The target is a glycosyltransferase from Bacillaceae, possibly a single domain of the enzyme.

Target sequence: MKVSIITCTIRDQFMENVFRNYKQQQWDEKELIIILNKDELNLSKWQKEAENYQNVRVFQLHEGATLGDCLNFGILKANYDYIAKFDDDDCYGPNYLLNSMKAFENDDVFIIGKSSYYVYFTNKKH

Starting antibody Fv, numbered sequentially along each chain: VH: EVQLVESGAEVKKPGSSVKVSCKASGGTYSNYVDTWVRQAPGQGLEWVGGFDSTKGTTNYAQKFQGRVTITADESTSTAYMELTSLTSEDTAVYYCARLNLKYDQPIDPWGQGTLVTVSS VL: DIQLTQSPSSLSASVGDRVTITCQASQDVSLFFNWYQQKPGKAPNLLIYDAIALATGVPSRFRGSGSGTDFTFTISSLQPEDIATYYCQQTLPDTGTFGQGTRLEIK

Computed backbone of the complex, before any changes:
């Protein structure tokens, strides 16, 4: 089972936290899709940091885009069937994905979020 | 940063063929689409065709179907576009571009353009 | 082939103006849509991809919106260096049609 993690952010101050939450997950088959939703954020700076990690892509949408627009864009870019949403300001311990994926092993529901749980069946990308 | 370098300008006679090369350097990625676009003097951009590396397929604009062949050599990171049965209406600058489909957002570098002039 | 109708064909505006260019596709292309800038004698440069995403290194005054068949490109505050021709492109797999272009000039 492969997981695409989507993180939307408007704040540079959480950059280290975003990458740490991703890197520390005890789940090998993963990717991280970062969506910058603020015009003042520096796309090149985030992309340069992303080069230090496997399977991380960074995109920027103008600040008029809604959170829903950002999440839909992230789902469009996702390469994997399982979608997890990580908030930029939360802590996701090393076993978060491992434990979350066990809970969904026999379910039709594939989205996991800490502040709210979003679940999609993503056998086919749209 | 990925760079695309095209072969040099060509002068051709009507009825002949041209093969333009497009070499990629400065990066590696596995899932891409090569795109060929031309621009006649004073005119807009016109899509010629493309190669999708994930499907291994080519697609051509209908007006070029039967006259164009797009290929890629992964070992040299070089794409090719061959256009046959040239007429003066094929006089244009021919651009290659490459879209990365997977890790990076489209780094959509364009080649510098290859002027193909078809005249008697 | 998918047809793209880009409007207007040409446009004059003053520095600081908001500039809007539209493009209509003959069929639904979802978010598979790009915007390019081309200066005389140069290859096109990607500005906006997948309808709304900003390309790396592109100033945030350039914005894209829309989905399906109706797409809009906006320059929020026109700068002198924005003199160029702008093209829309649909990017559905297997095709890549361009609009006819919009020439933008400074008054």
């Amino acid at each position: 089972m492969k997981v695409s993690i989507i993180t939307c952010t408007i704040r540079d101050q959480f950059m280290e936290n975003v990458f740490r939450n991703y890197k520390q997950q005890q789940w090998d088959e993963k990717e991280l899709i970062i969506i910058l939703n603020k015009d003042e954020l520096n796309l090149s700076k985030w992309q340069k940091e992303a080069e230090n990690y496997q399977n991380v892509r960074v995109f920027q949408l103008h600040e008029g885009a809604t959170l829903g627009d950002c999440l839909n864009f992230g789902i469009l870019k996702a390469n994997y069937d399982y979608i997890a949403k990580f908030d930029d300001d939360d802590c996701y311990g090393p076993n978060y994905l491992l434990n979350s994926m066990k809970a969904f092993e026999n379910d039709d529901v594939f989205i996991i979020g800490k502040s709210s749980y979003y679940v999609y069946f993503t056998n086919k990308k749209h | 940063e990925v760079q695309l370098v095209e072969s040099g300008a060509e002068v051709k006679k009507p009825g002949s063929s041209v093969k333009v090369s497009c070499k990629a350097s400065g990066g590696t990625y596995s899932n891409y689409v090569d795109t060929w676009v031309r621009q006649a003097p004073g005119q807009g951009l016109e899509w010629v065709g493309g190669f999708d590396s994930t499907k291994g397929t080519t697609n051509y604009a209908q007006k070029f179907q039967g006259r164009v062949t797009i290929t890629a050599d992964e070992s040299t990171s070089t794409a090719y576009m061959e256009l046959t049965s040239l007429t003066s209406e094929d006089t244009a600058v021919y651009y290659c571009a490459r879209l990365n489909l997977k890790y990076d957002q489209p780094i959509d570098p364009w080649g510098q353009g290859t002027l193909v002039t078809v005249s008697s | 082939d998918i047809q793209l109708t880009q409007s207007p064909s040409s446009l004059s505006a003053s520095v600081g103006d908001r500039v809007t260019i539209t493009c209509q596709a003959s069929q639904d292309v979802s978010l598979f849509f790009n915007w390019y800038q081309q200066k005389p004698g140069k290859a096109p440069n990607l500005l906006i991809y997948d309808a709304i995403a900003l390309a790396t290194g592109v100033p945030s005054r350039f914005r894209g919106s829309g989905s399906g068949t109706d797409f809009t490109f906006t320059i929020s505050s026109l700068q002198p260096e924005d003199i160029a021709t702008y093209y829309c492109q649909q990017t559905l797999p297997d095709t890549g049609t361009f609009g006819q272009g919009t020439r933008l000039e400074i008054k």

Nothing here was measured: all structures and outcomes are computed predictions.

In the first trial, heavy-chain I107Q decreased predicted affinity. This CDR-H3 isoleucine had made no steady contact with the target, yet with glutamine in its place the antibody could not be positioned with confidence. The isoleucine may have helped support the loop, but the contacts did not explain the result. The starting design remained the template, the best design so far and the basis for the next trial.

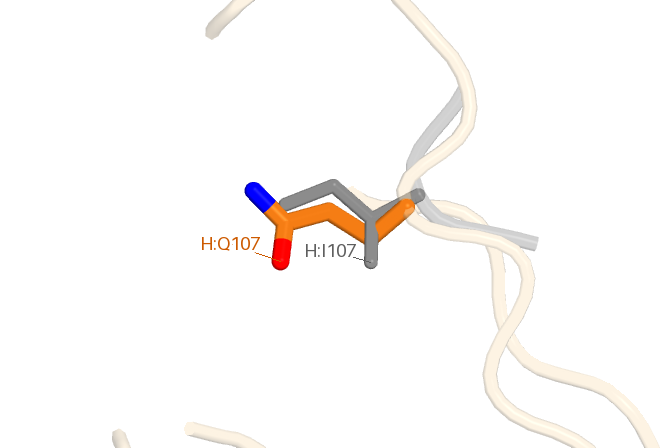
Heavy-chain I107Q is overlaid on the earlier pose, with no target residue near enough to draw; in the close-ups, old side chains are gray, new ones orange and target residues blue. Only one of the repeated predictions is pictured each time, with dashes for its possible hydrogen bonds; the discussion ignores those that don't recur across predictions.

Heavy-chain K102F with light-chain I52L/L54Y came out far ahead in the prediction. In CDR-L2, L54 had packed against target Q60 and shared a backbone-to-backbone hydrogen bond with it. Tyrosine kept both interactions, extended the packing to target L61 and H62, and hydrogen-bonded to target D39. Nearby, I52 had rested on target L61 and F73, whereas leucine packed only on L61. In CDR-H3, the change from lysine to phenylalanine exchanged a faint contact with target R57 for an equally faint one with K77. The broader reach of the tyrosine was the most plausible source of the gain, although it was not tested alone. All three substitutions entered the template.

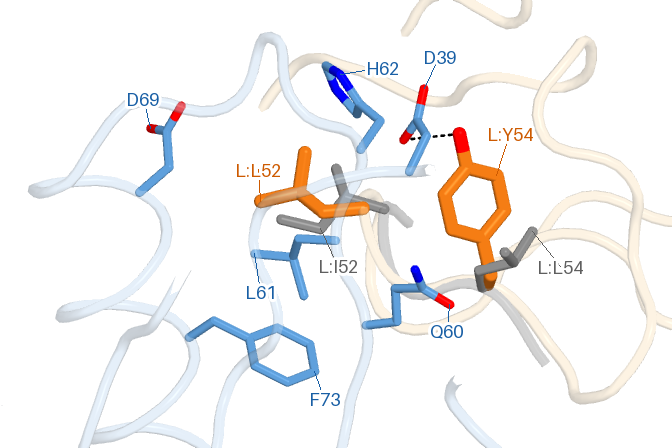
Light-chain L54Y and I52L are shown with target D39, Q60, L61, H62, D69 and F73.

Light-chain L31M/A55Q/P93S strengthened the modelled interaction. At position 31 in CDR-L1, methionine lay against target L76, as leucine had. Neither position 55 in CDR-L2 nor position 93 in CDR-L3 touched the target steadily, before or after. Elsewhere, light-chain framework residue R63 gained packing against target G64. This suggested a small adjustment of the fit, which could not be assigned to any one substitution. The variant became the template.

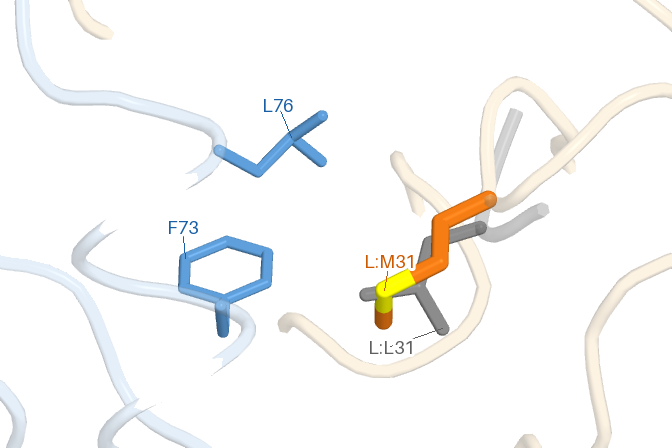
Light-chain L31M appears beside target F73 and L76.

With light-chain D50L, predicted affinity fell sharply. The CDR-L2 aspartate had packed against target F73 and formed a salt bridge with K77 on the same helix. The leucine variant had no reliable placement on the target. Leucine might suit an aromatic neighbour, but it cannot pair with a lysine's positive charge, so the loss of the salt bridge was the likely cause. D50 was retained.

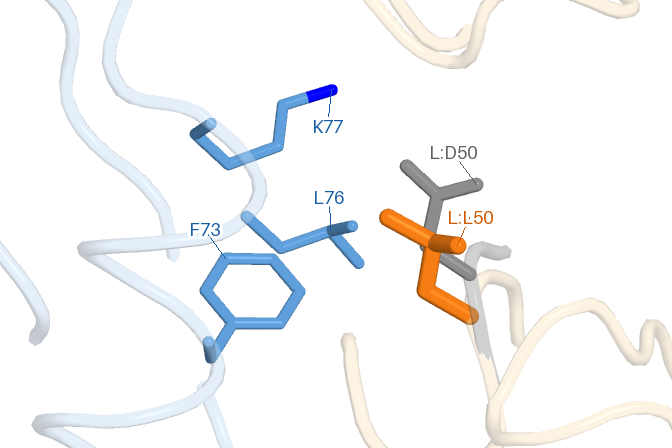
Light-chain D50L is drawn with target F73, L76 and K77.

Light-chain M31I came out ahead in the prediction. Methionine had packed only on target L76, while isoleucine reached both L76 and F73. The neighbouring light-chain F32 lost its own contact with L76. A compact, branched side chain probably fitted this hydrophobic face of the helix more snugly than a long, flexible one. I31 was carried forward.

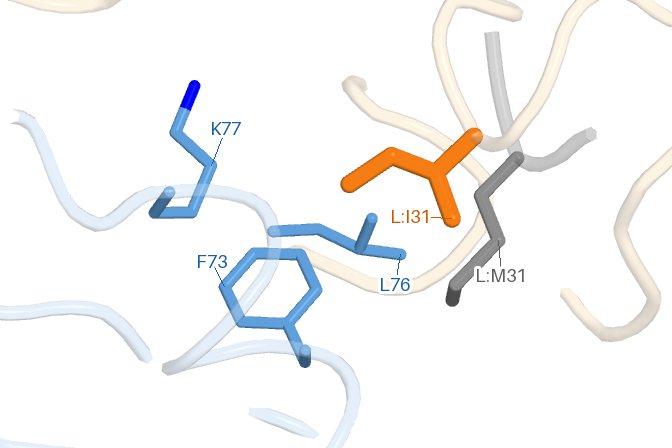
Light-chain M31I is shown next to target F73, L76 and K77.

The modelled interaction became much weaker with heavy-chain Y103E and light-chain S30D/A53N. In the template, Y103 in CDR-H3 had only grazed target R57, S30 in CDR-L1 had grazed L76, and A53 in CDR-L2 had packed against F73. The variant's binding position was uncertain, so its contacts could not be read. Placing a charge near a leucine, or a larger polar group against a phenylalanine, could each have been costly, but the effects were not separable. The template was unchanged.

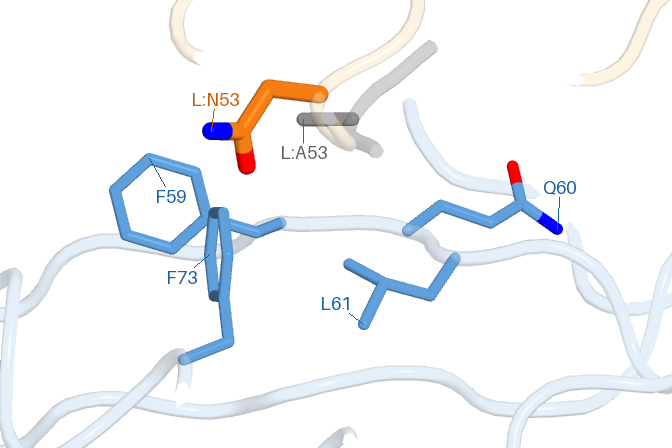
Light-chain A53N is overlaid on the earlier pose, with target F59, Q60, L61 and F73.

Light-chain S30V/Y49F/L52F finished far behind the template in the prediction. Valine packed on target L76, which serine had hardly reached, and framework position 49 stayed against target F59 without its hydroxyl. L52, which in this template touched both target L61 and F73, kept only L61 on becoming phenylalanine. Light-chain R63 gave up target G64 and formed a salt bridge with D39. The ring at position 52 may have been too bulky and shifted the fit, though these modest contact changes did not clearly account for so large a loss. None of the substitutions was kept.

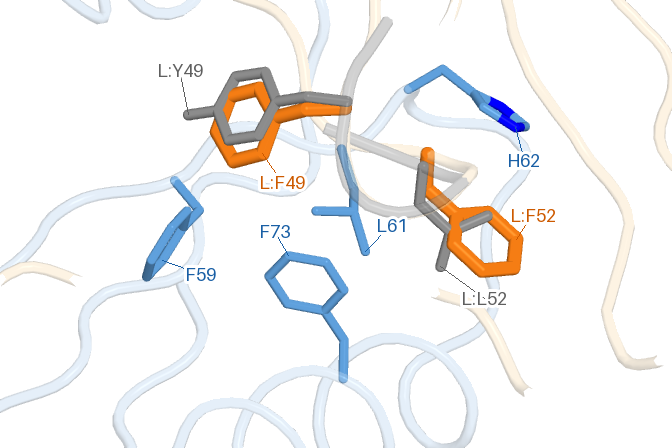
Light-chain L52F and Y49F are shown with target F59, L61, H62 and F73.

Heavy-chain P106N with light-chain A53Y greatly decreased predicted affinity. P106 in CDR-H3 had no steady target contact, whereas A53 sat against target F73. No dependable arrangement of the complex emerged for the variant. Both trials that enlarged position 53 had ended this way, which suggested room for little more than a methyl group, although each included other substitutions. The template again stood.

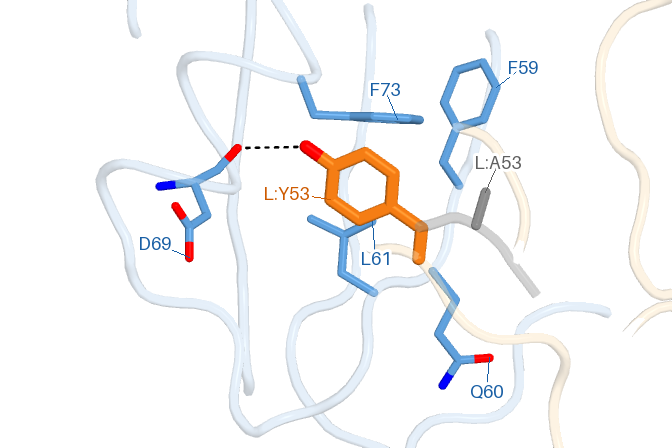
Light-chain A53Y is drawn among target F59, Q60, L61, D69 and F73.

Combining heavy-chain Y103L with light-chain Y54W weakened the modelled interaction. Leucine at 103 brushed target R57, much as tyrosine had. Tryptophan at 54 preserved the backbone hydrogen bond to target Q60 and the packing on Q60 and H62, but contacted D39 in place of L61. Light-chain R63 again exchanged target G64 for a salt bridge with D39. The larger ring may have fitted the end of the target strand less well, though the heavy-chain substitution could also have contributed. Both tyrosines stayed.

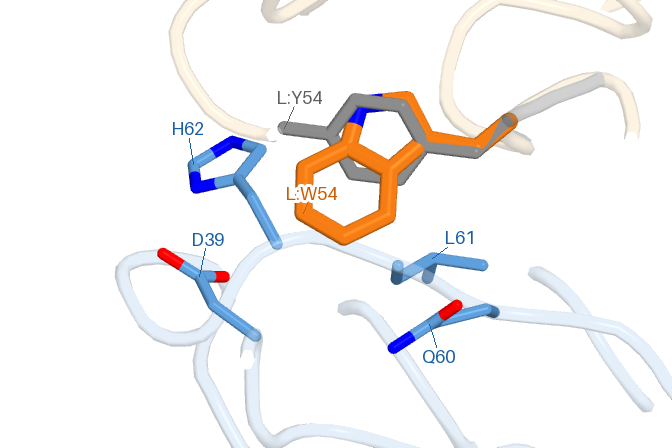
Light-chain Y54W is shown with target D39, Q60, L61 and H62.

Predicted affinity increased with light-chain F32N. By this stage the CDR-L1 phenylalanine had no steady contact with the target, and asparagine made none either. The contacts therefore offered no explanation, although removing a bulky ring might have let the adjacent I31 settle more comfortably. N32 joined the template.

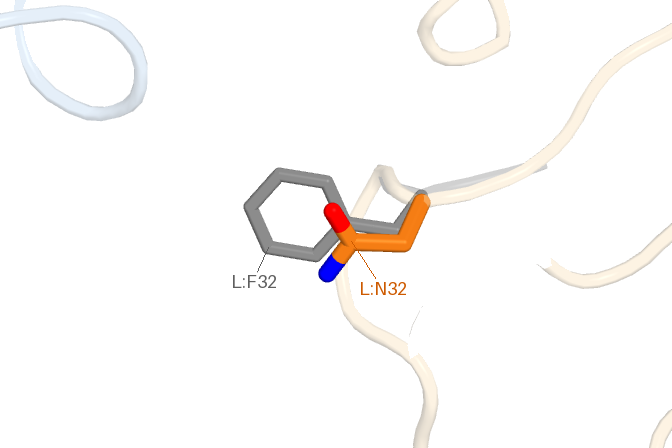
Light-chain F32N is shown with no target residue close enough to draw.

Heavy-chain N100D/P106L strengthened the modelled interaction. Neither CDR-H3 position contacted the target steadily before or after, but the residues between them changed partners. Heavy-chain F102 now packed against target N55, V56 and R57, while heavy-chain D104 lost salt bridges to target R57 and K77. Replacing a rigid proline and adding a charge probably reshaped the loop, with the new aromatic packing outweighing the lost ion pairs. The two substitutions were carried forward together.

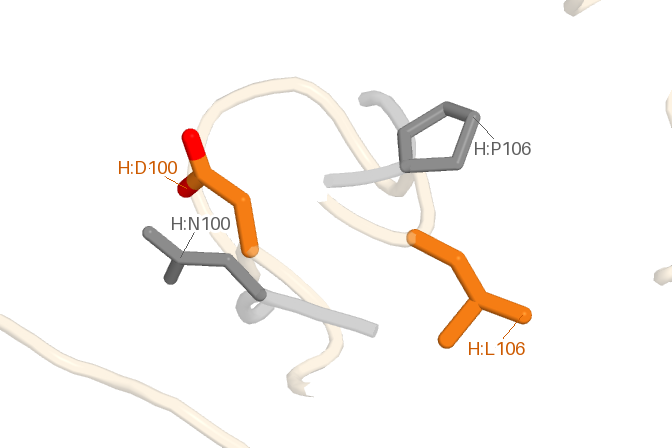
Heavy-chain N100D and P106L are shown, with no target residue near enough to include.

Light-chain Q55M left predicted affinity essentially unchanged. Glutamine at this CDR-L2 position made only glancing contact with target L43, and so did methionine. The position apparently lay too far toward the rim for a more hydrophobic side chain to help. The template kept Q55.

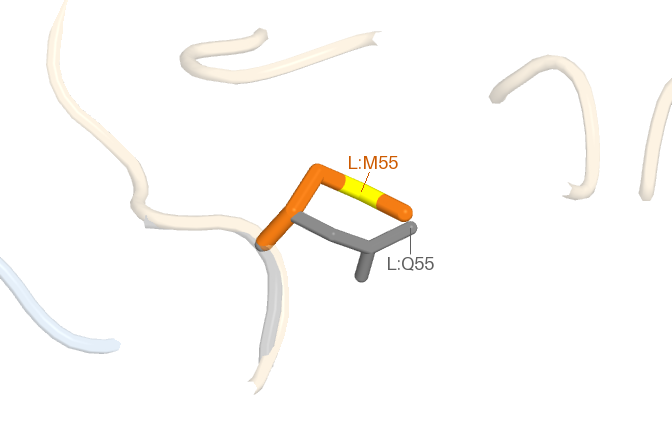
Light-chain Q55M appears without any target residue in drawing range.

Heavy-chain Y103V came out behind in the prediction. In the current template, Y103 had a substantial role, packing on target R57 and F59 and hydrogen-bonding to the backbone of V58. Valine, shorter and without a polar group, made no steady contact. Heavy-chain F102 also lost its packing on target N55, V56 and R57, and a new contact between heavy-chain Q105 and target Q47 did not compensate. The tyrosine thus seemed to hold this part of CDR-H3 against the strand, and it was retained.

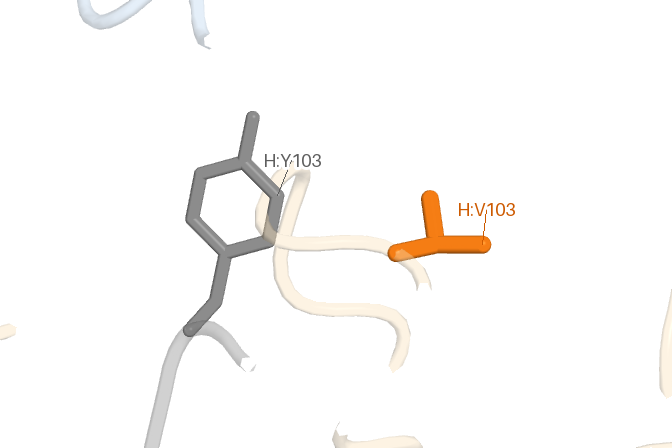
Heavy-chain Y103V is shown with the earlier binder overlaid on the new pose and no target residue near enough to draw.

Light-chain I31Y/Y49M/T56W made the modelled interaction far weaker. I31 had spanned target F73, L76 and K77, but tyrosine reached only L76. Methionine at 49 still packed on target F59. In CDR-L2, T56 had hydrogen-bonded to target Q47, and tryptophan replaced that bond with packing on L43 and S44. Light-chain R63 also lost contact with target G64. Reduced coverage of the F73 helix and the missing hydrogen bond were both plausible causes, and the variant was set aside.

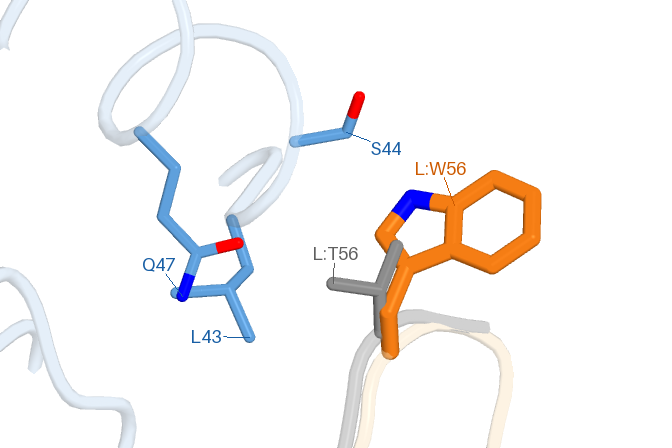
Light-chain T56W is drawn beside target L43, S44 and Q47.

The best design overall was the template established by heavy-chain N100D/P106L. It came out far ahead of the starting antibody in the prediction, with a confidently modelled interface. In total it carried heavy-chain N100D/K102F/P106L and light-chain L31I/F32N/I52L/L54Y/A55Q/P93S.

Final sequence: VH: EVQLVESGAEVKKPGSSVKVSCKASGGTYSNYVDTWVRQAPGQGLEWVGGFDSTKGTTNYAQKFQGRVTITADESTSTAYMELTSLTSEDTAVYYCARLDLFYDQLIDPWGQGTLVTVSS VL: DIQLTQSPSSLSASVGDRVTITCQASQDVSINFNWYQQKPGKAPNLLIYDALAYQTGVPSRFRGSGSGTDFTFTISSLQPEDIATYYCQQTLSDTGTFGQGTRLEIK

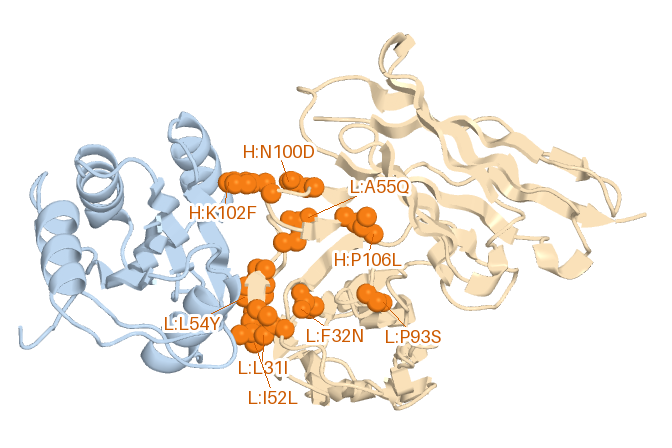
The whole final complex is shown with the target pale blue, the binder pale orange and the side chains that differ from the start as orange spheres.

The predictions favored a binder that covered the target strand from V56 to L61 together with the helix bearing F73, L76 and K77. Against the helix, they favored a branched aliphatic residue at light-chain 31, an aspartate at 50 to pair with target K77, leucine at 52 and a small alanine at 53. Along the strand, they favored aromatic side chains: heavy-chain F102 and Y103 around target R57, light-chain Y49 on F59, and light-chain Y54 over Q60, L61 and H62. Hydrogen bonds to the backbone of target V58 and Q60, and from light-chain T56 to target Q47, complemented this packing.

The clearest things to avoid were replacing the charge at light-chain 50 with leucine, shortening heavy-chain Y103 to valine, and putting glutamine at heavy-chain 107. Larger side chains at light-chain 52, 53 and 56, tyrosine at 31 and tryptophan at 54 also appeared unfavorable, though only in combination with other substitutions. Positions with no steady contact, including light-chain 32 and the heavy-chain 100 and 106 pair, still offered gains in predicted affinity, probably by shaping the loops that met the target.